Q: What is the target, and where does the binder sit?

A: It is an RCK N-terminal domain-containing protein from an Actinomycetes bacterium. The site spans several helices and loops, mixing nonpolar patches with many arginines. All structures and binding outcomes here are computational estimates, with nothing measured.

Q: The target sequence is: MSVLLVRPSKQIGSAVIGLLTSQGDTVRVIDADASLAARWKELGAYVAVGSEADADLVERAAQDVRTIVLFEDAQTSIGAVLEGAEMAGVERLVVCAPKPADHVLTRMRASQMDHVVLKVGSGLWGRARRVSGTAAAIDAADDLGGHPRLELDLEDATDRRSLGLQR

The starting minibinder is: RRDYEEFLEELERLYEEFKRTGDFEKFKQDLLDYVKRNGVPFRLIVDFFWDYAEDGEDSDDFYDLLYELLLYYFRRRRRR

Co-folded model of the target and the binder:
């Protein structure tokens, strides 16, 4: 089973790829930016170069995918991503953004899909802590049992504990 | 196999030296050398930075370290 990252951010996406591949998972990426696509390939991901607004592309990239992680830049495409995910039989959607968009939250609450929305901190965390902690949270959200339907703030210690993070 | 506690102790020592000297390049090279020699799992490095990195640090150098580590781990896996 694989994890699909949609428009991963440069730093957090790199760390997530590292965590997942070190655990033996296959990582797939959708990214329309050719230079970022080359970077993801160098790190060991399988990359579909194209637009996440294309639900058929999302469906093809999501074959045998257990979890899709939607990053900030892909939020406007939530409809196509959900459509492609449903067609492919994906179990879970993780949203990772500094400001999860209201329309994304509305769609996730209305959807039958299991989901975890992660609000990335914009507080005083340094870059190393923010990148590492966010990557660990994405990994934890992917690893959650049951049928989560969560909206979490990573700067909130109670929310981090609900993910099972060691902090 | 190395004990993860031993790794965390060494990484903390290297990080405290960096805090004292401000020499990130030395910290980076010492960490890379230690990881390569001991086969440290990438997860432990992520856990260390999540647990021990100081708030307010904002160094572009961290990304360079992260990227070099990831290339090392990916290439090592392909060679096996």
């Amino acid at each position: 089973m694989s994890v699909l990252l949609v428009r991963p951010s440069k730093q957090i996406g790199s760390a997530v790829i590292g965590l997942l591949t070190s655990q033996g998972d296959t990582v797939r990426v959708i990214d329309a930016d050719a230079s970022l696509a080359a970077r993801w390939k160098e790190l060991g991901a399988y990359v579909a170069v194209g637009s996440e607004a294309d639900a058929d592309l999302v469906e093809r990239a999501a074959q045998d995918v257990r979890t899709i992680v939607l990053f900030e830049d892909a939020q406007t495409s939530i409809g196509a991503v959900l459509e492609g995910a449903e067609m492919a039989g994906v179990e879970r959607l993780v949203v990772c953004a500094p400001k999860p968009a209201d329309h994304v939250l509305t769609r996730m609450r209305a959807s039958q899909m299991d989901h975890v929305v992660l609000k990335v901190g914009s507080g005083l965390w340094g870059r190393a802590r923010r990148v590492s902690g966010t990557a660990a949270a994405i990994d934890a959200a992917d690893d959650l049992g049951g049928h989560p339907r969560l909206e979490l703030d990573l700067e909130d210690a109670t929310d981090r504990r609900s993910l099972g993070l060691q902090r | 196999r190395r004990d993860y506690e031993e790794f965390l102790e060494e990484l903390e020592r290297l990080y405290e030296e960096f805090k004292r000297t401000g020499d990130f390049e030395k910290f980076k090279q010492d960490l890379l050398d230690y990881v390569k020699r001991n086969g440290v799992p990438f997860r432990l490095i992520v856990d260390f930075f999540w647990d021990y990195a100081e708030d307010g640090e904002d160094s572009d150098d961290f990304y360079d370290l992260l990227y070099e580590l990831l290339l090392y781990y990916f290439r090592r896996r392909r060679r096996r």

Which parts meet?

A: The binder's third and fourth helices and their connecting loop face the target. Below, edited residues are the binder's, and the partners they touch are the target's.

Q: The first mutant changes aspartate 47 to leucine in the third helix, where the aspartate has no steady contact. What happens?

A: Predicted affinity is much higher, and the edit stays. Leu47 only grazes the target's Ala136, so contacts explain little. Removing a charge beside a nonpolar patch may help.

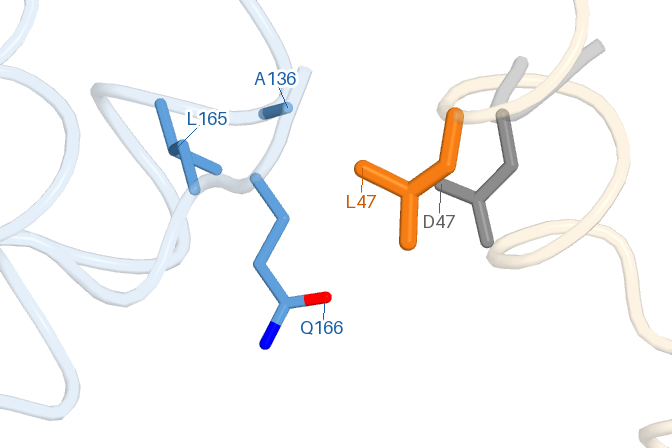
Aspartate 47 to leucine near Ala136, Leu165 and Gln166, with the old side chain gray, the new one orange and target residues blue. Throughout, dashed lines are the polar contacts of just the one model drawn; only those that persist from model to model count as bonds in the text.

Q: What about arginine 43 to lysine with leucine 70 to valine? Arg43 rests on Leu19 and forms a salt bridge with Asp139, while Leu70, in the fourth helix, touches Ser14.

A: The modelled interaction gets stronger, so both carry forward. Lys43 keeps both contacts, Val70 brushes Ser14, Ala15, Gly18 and Leu43, and the binder's Trp50 gains Ala136 and Leu165. Smaller side chains may let the helices settle, though neither edit can be credited alone.

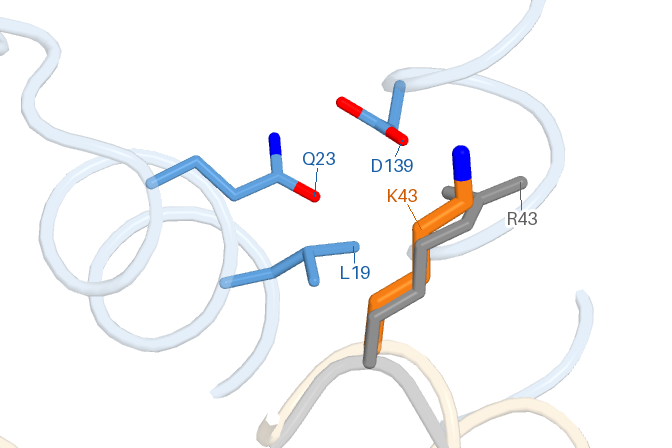
Arginine 43 to lysine, with the target's Leu19, Gln23 and Asp139.

Q: And tryptophan 50 to alanine? This third-helix residue lies against Trp125, Arg129, Gly133, Ala136, Arg160, Leu165 and Arg167.

A: That mutant is less likely to bind, by the model, and is dropped. Ala50 keeps only a backbone hydrogen bond to Arg129 and contact with Ser132. A methyl group presumably cannot fill the space the broad ring occupies.

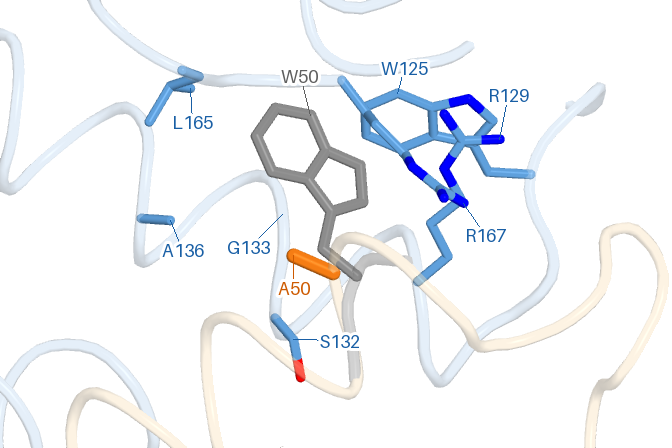
Tryptophan 50 to alanine, with target residues including Trp125, Arg129 and Ser132.

Q: Next come aspartate 51 to histidine and phenylalanine 74 to valine. Asp51 forms a salt bridge with Arg167, and Phe74 covers Glu42, Leu43 and Gly44.

A: The pair comes out ahead in the prediction and joins the best design so far. His51 bonds through its backbone to Arg129, Val74 retains only Leu43, and the binder's Trp50 gains a hydrogen bond to Leu165's backbone. The lost salt bridge seems dispensable, but which edit helps is unclear.

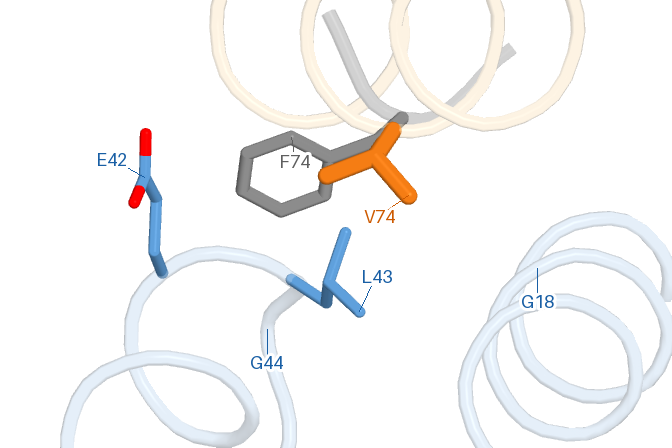
Phenylalanine 74 to valine, with the target's Glu42, Leu43 and Gly44.

Q: How does tyrosine 63 to glutamate fare? From the fourth helix, the ring touches Gln11, Arg127, Ala128 and Val131.

A: Predicted affinity is lower, so tyrosine stays. Glu63 forms salt bridges with Lys10 and Arg39 but keeps only Gln11 of the old partners. Exposed charge pairs probably cannot repay the lost ring packing.

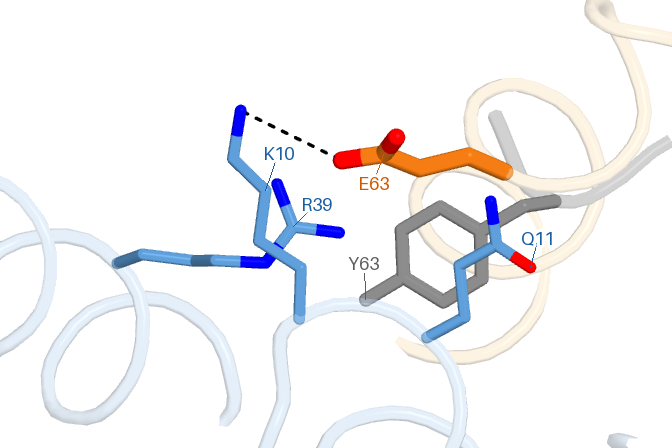
Tyrosine 63 to glutamate near the target's Lys10, Gln11 and Arg39, with the old binder laid onto the new pose.

Q: What of lysine 43 to serine with alanine 53 to aspartate? Lys43 holds Leu19 and Asp139. Ala53, in the loop, sits against Ala128 and bonds through its backbone to Arg129.

A: The modelled interaction gets much weaker, and neither is kept. Ser43 loses the salt bridge, and Asp53 bonds to Arg129's backbone but leaves Ala128. Serine is likely too short, and aspartate may disturb the loop.

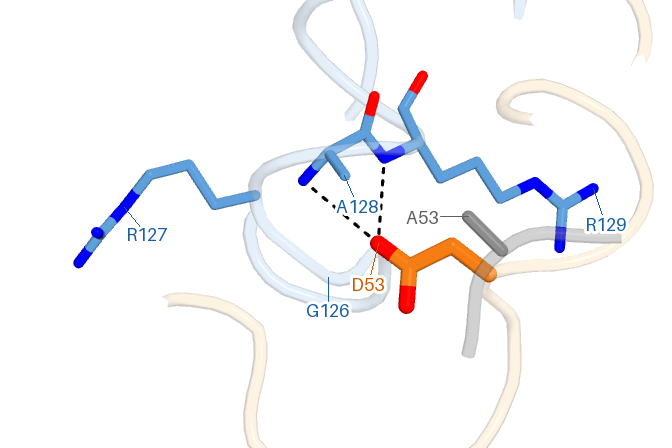
Alanine 53 to aspartate beside the target's Gly126, Arg127, Ala128 and Arg129.

Q: Suppose the edit is tyrosine 52 to phenylalanine, at a third-helix position that just skims Arg129?

A: It falls behind in the prediction and is set aside. Phe52 skims Arg129 too, so its own contacts give no explanation. The binder's nearby Ala53 and Asp55 lose some packing, hinting at an indirect effect on the loop.

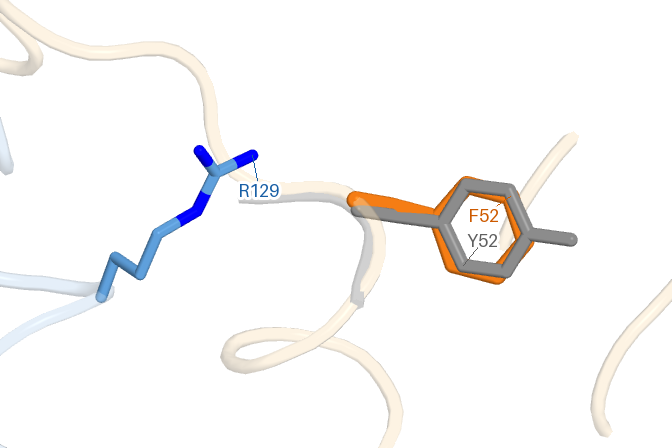
Tyrosine 52 to phenylalanine beside the target's Arg129.

Q: What if tryptophan 50 to alanine and tyrosine 63 to glutamate come together? Their rings cover the patches around Trp125 and Val131, respectively.

A: This mutant is far less likely to bind, by the model, and is discarded. Ala50 keeps just Arg129 and Ser132, while Glu63 hardly reaches Gln11. Both helices appear to lose an anchor.

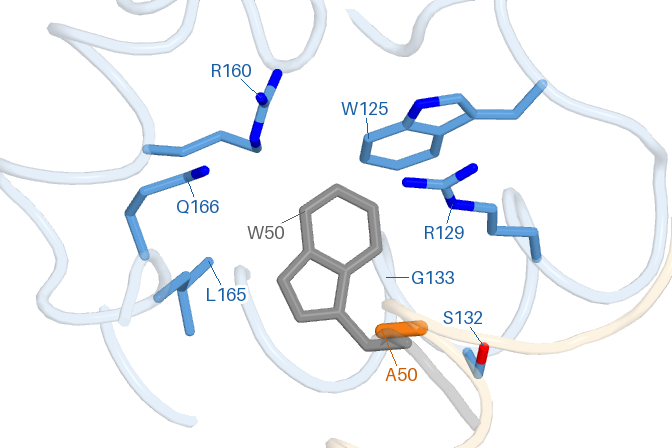
Tryptophan 50 to alanine, with target residues including Trp125, Arg129 and Leu165.

Q: How about alanine 53 to arginine with arginine 75 to tyrosine? Ala53 meets Ala128 and Arg129, and Arg75 lightly touches Glu42.

A: Predicted affinity is much lower, so both are dropped. Arg53 loses the backbone bond, and Tyr75 finds no steady partner. A bulky positive residue plausibly suits this arginine-rich stretch poorly, although either edit could contribute.

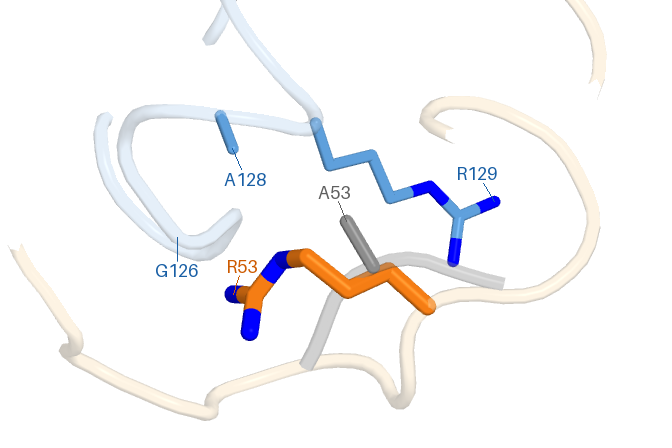
Alanine 53 to arginine beside the target's Gly126, Ala128 and Arg129.

Q: And phenylalanine 42 to valine with alanine 53 to aspartate? The third helix's Phe42 lies on Gly18 and Leu19, and Ala53 again starts against Ala128 and Arg129.

A: The pair comes out far behind in the prediction and is not kept. Val42 trades Gly18 for Ser22. Asp53 keeps both partners, but the binder's Asp55 loses packing against Arg129. Losing a ring over the flat glycine surface may hurt, as may a disturbed loop.

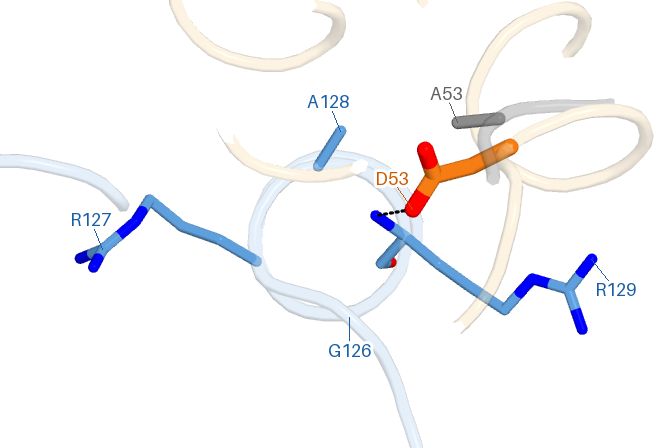
Alanine 53 to aspartate, with the target's Gly126, Arg127, Ala128 and Arg129.

Q: Take tyrosine 63 to isoleucine with arginine 78 to lysine. Tyr63 spans Gln11, Arg127, Ala128 and Val131, while Arg78 hydrogen-bonds to Glu42's backbone.

A: The modelled interaction gets weaker, and the earlier design stands. Ile63 touches the same residues, but Lys78 has no lasting contact. The cost could lie in that lost bond or in isoleucine's smaller surface.

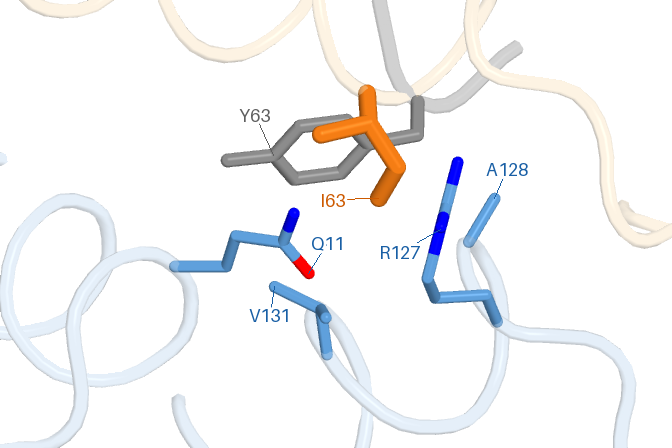
Tyrosine 63 to isoleucine among the target's Gln11, Arg127, Ala128 and Val131.

Q: What about phenylalanine 49 to tyrosine with tyrosine 63 to asparagine? Phe49, in the third helix, brushes Ala128, Arg129 and Ser132, and Tyr63 has its usual partners.

A: By the model, this mutant is much less likely to bind, so it goes. Tyr49 makes the same faint contacts, while Asn63 loses Arg127 and Val131. Reduced packing may matter, and the added hydroxyl may too.

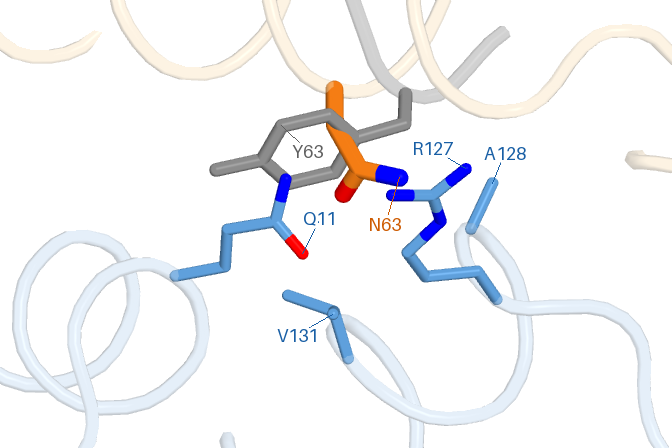
Tyrosine 63 to asparagine among the target's Gln11, Arg127, Ala128 and Val131.

Q: And phenylalanine 42 to histidine with aspartate 60 to proline? Phe42 covers Gly18 and Leu19, and Asp60 pairs with Arg127.

A: Predicted affinity falls sharply, and neither stays. His42 loses Leu19, and Pro60 loses the salt bridge. A polar ring probably suits leucine less well, and proline may also distort the fourth helix.

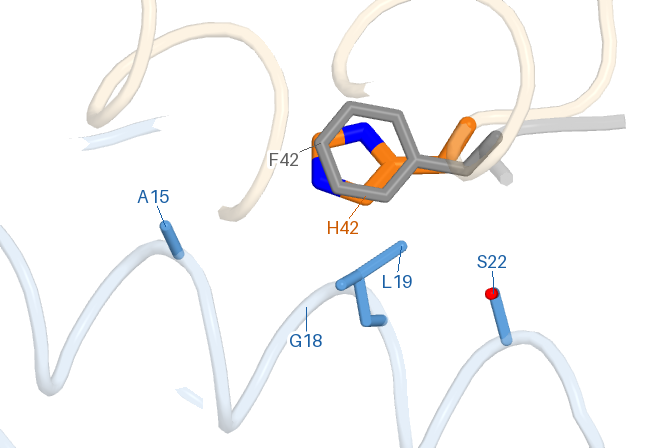
Phenylalanine 42 to histidine, with the target's Ala15, Gly18, Leu19 and Ser22.

Q: What follows from lysine 43 to serine with phenylalanine 49 to asparagine? Lys43 engages Leu19 and Asp139, while Phe49 grazes Ala128, Arg129 and Ser132.

A: It lands far behind in the prediction and is dropped. The model cannot place this binder reliably, so its contacts are unknown. Besides the likely loss of the salt bridge, replacing Phe49 might loosen the binder's own fold.

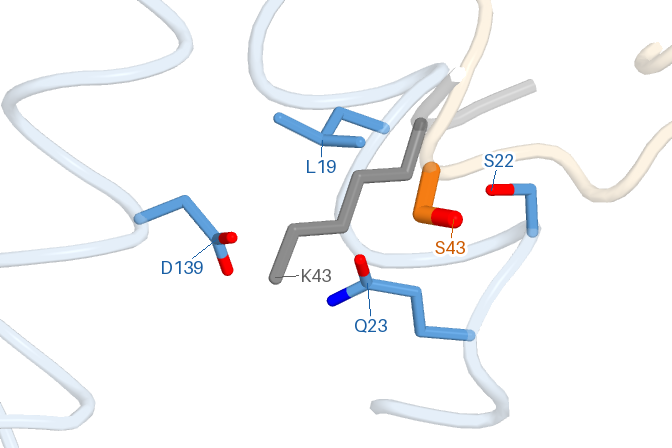
Lysine 43 to serine near the target's Leu19 and Asp139, with the mutant laid onto the earlier design's pose.

Q: How does tyrosine 63 to asparagine do with arginine 77 to glutamine? Tyr63 reaches from Gln11 to Val131, and Arg77 touches Thr21 and bonds to its backbone.

A: The modelled interaction weakens, so both are left out. Asn63 hydrogen-bonds to Gln11 but loses Val131, and Gln77 shifts to Ser22. The new bond apparently does not offset those losses.

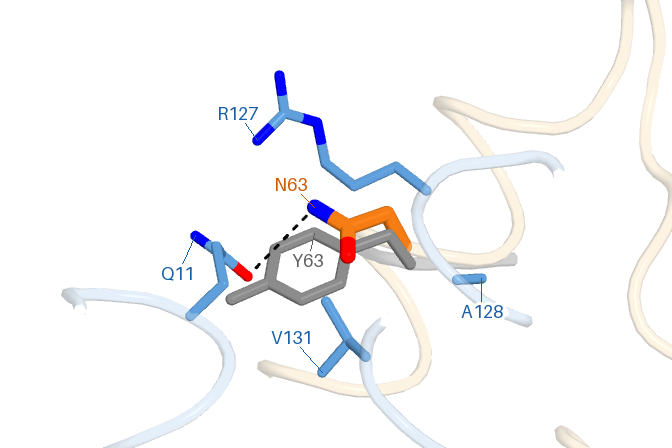
Tyrosine 63 to asparagine, with the target's Gln11, Arg127, Ala128 and Val131.

Q: And serine 59 to leucine with valine 74 to phenylalanine? In the fourth helix, Ser59 touches Gly126 and bonds to Arg127's backbone, while Val74 meets Leu43.

A: Predicted affinity is lower, and neither is adopted. Phe74 regains Glu42 and Gly44, but Leu59 only brushes Arg127 and Ala128. Losing serine's hydrogen bond is a plausible cause, though the restored ring may share the blame.

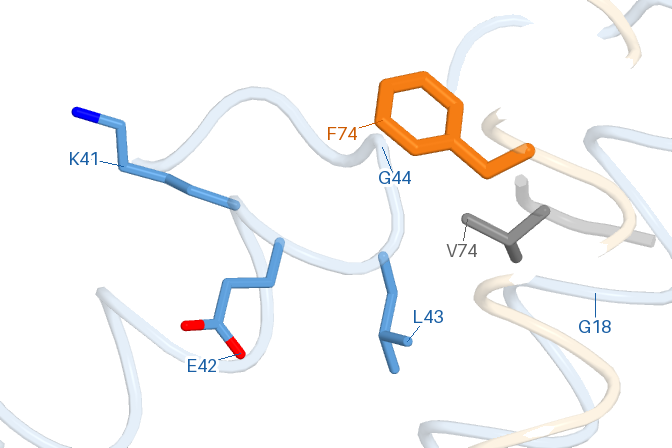
Valine 74 to phenylalanine, with target residues including Glu42, Leu43 and Gly44.

Q: Which design is best overall?

A: The one carrying Lys43, Leu47, His51, Val70 and Val74. It is far ahead of the start in the prediction, with a confidently modelled interface.

Its sequence is: RRDYEEFLEELERLYEEFKRTGDFEKFKQDLLDYVKRNGVPFKLIVLFFWHYAEDGEDSDDFYDLLYELVLYYVRRRRRR

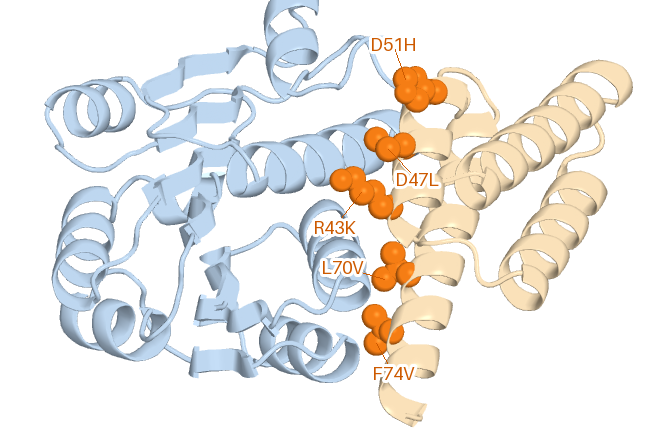
The final complex, with the target pale blue, the binder pale orange and side chains that differ from the start as orange spheres.

Q: What does this target want from a binder?

A: The predictions favor large aromatic rings at binder positions 50 and 63, covering the target's Trp125 and Val131 patches. Single edits also favor leucine over aspartate at 47 and tyrosine over phenylalanine at 52.

Paired edits, less certainly, favor phenylalanine at 42 over the target's Gly18 and Leu19, a long positive side chain at 43 for Asp139, and a small residue at 53 against Ala128. They also support keeping the binder's Phe49, Ser59, Asp60, Arg77 and Arg78. The model suggests avoiding charge or bulk at 53, and not trading the anchoring rings for small or polar side chains, even ones that make new salt bridges.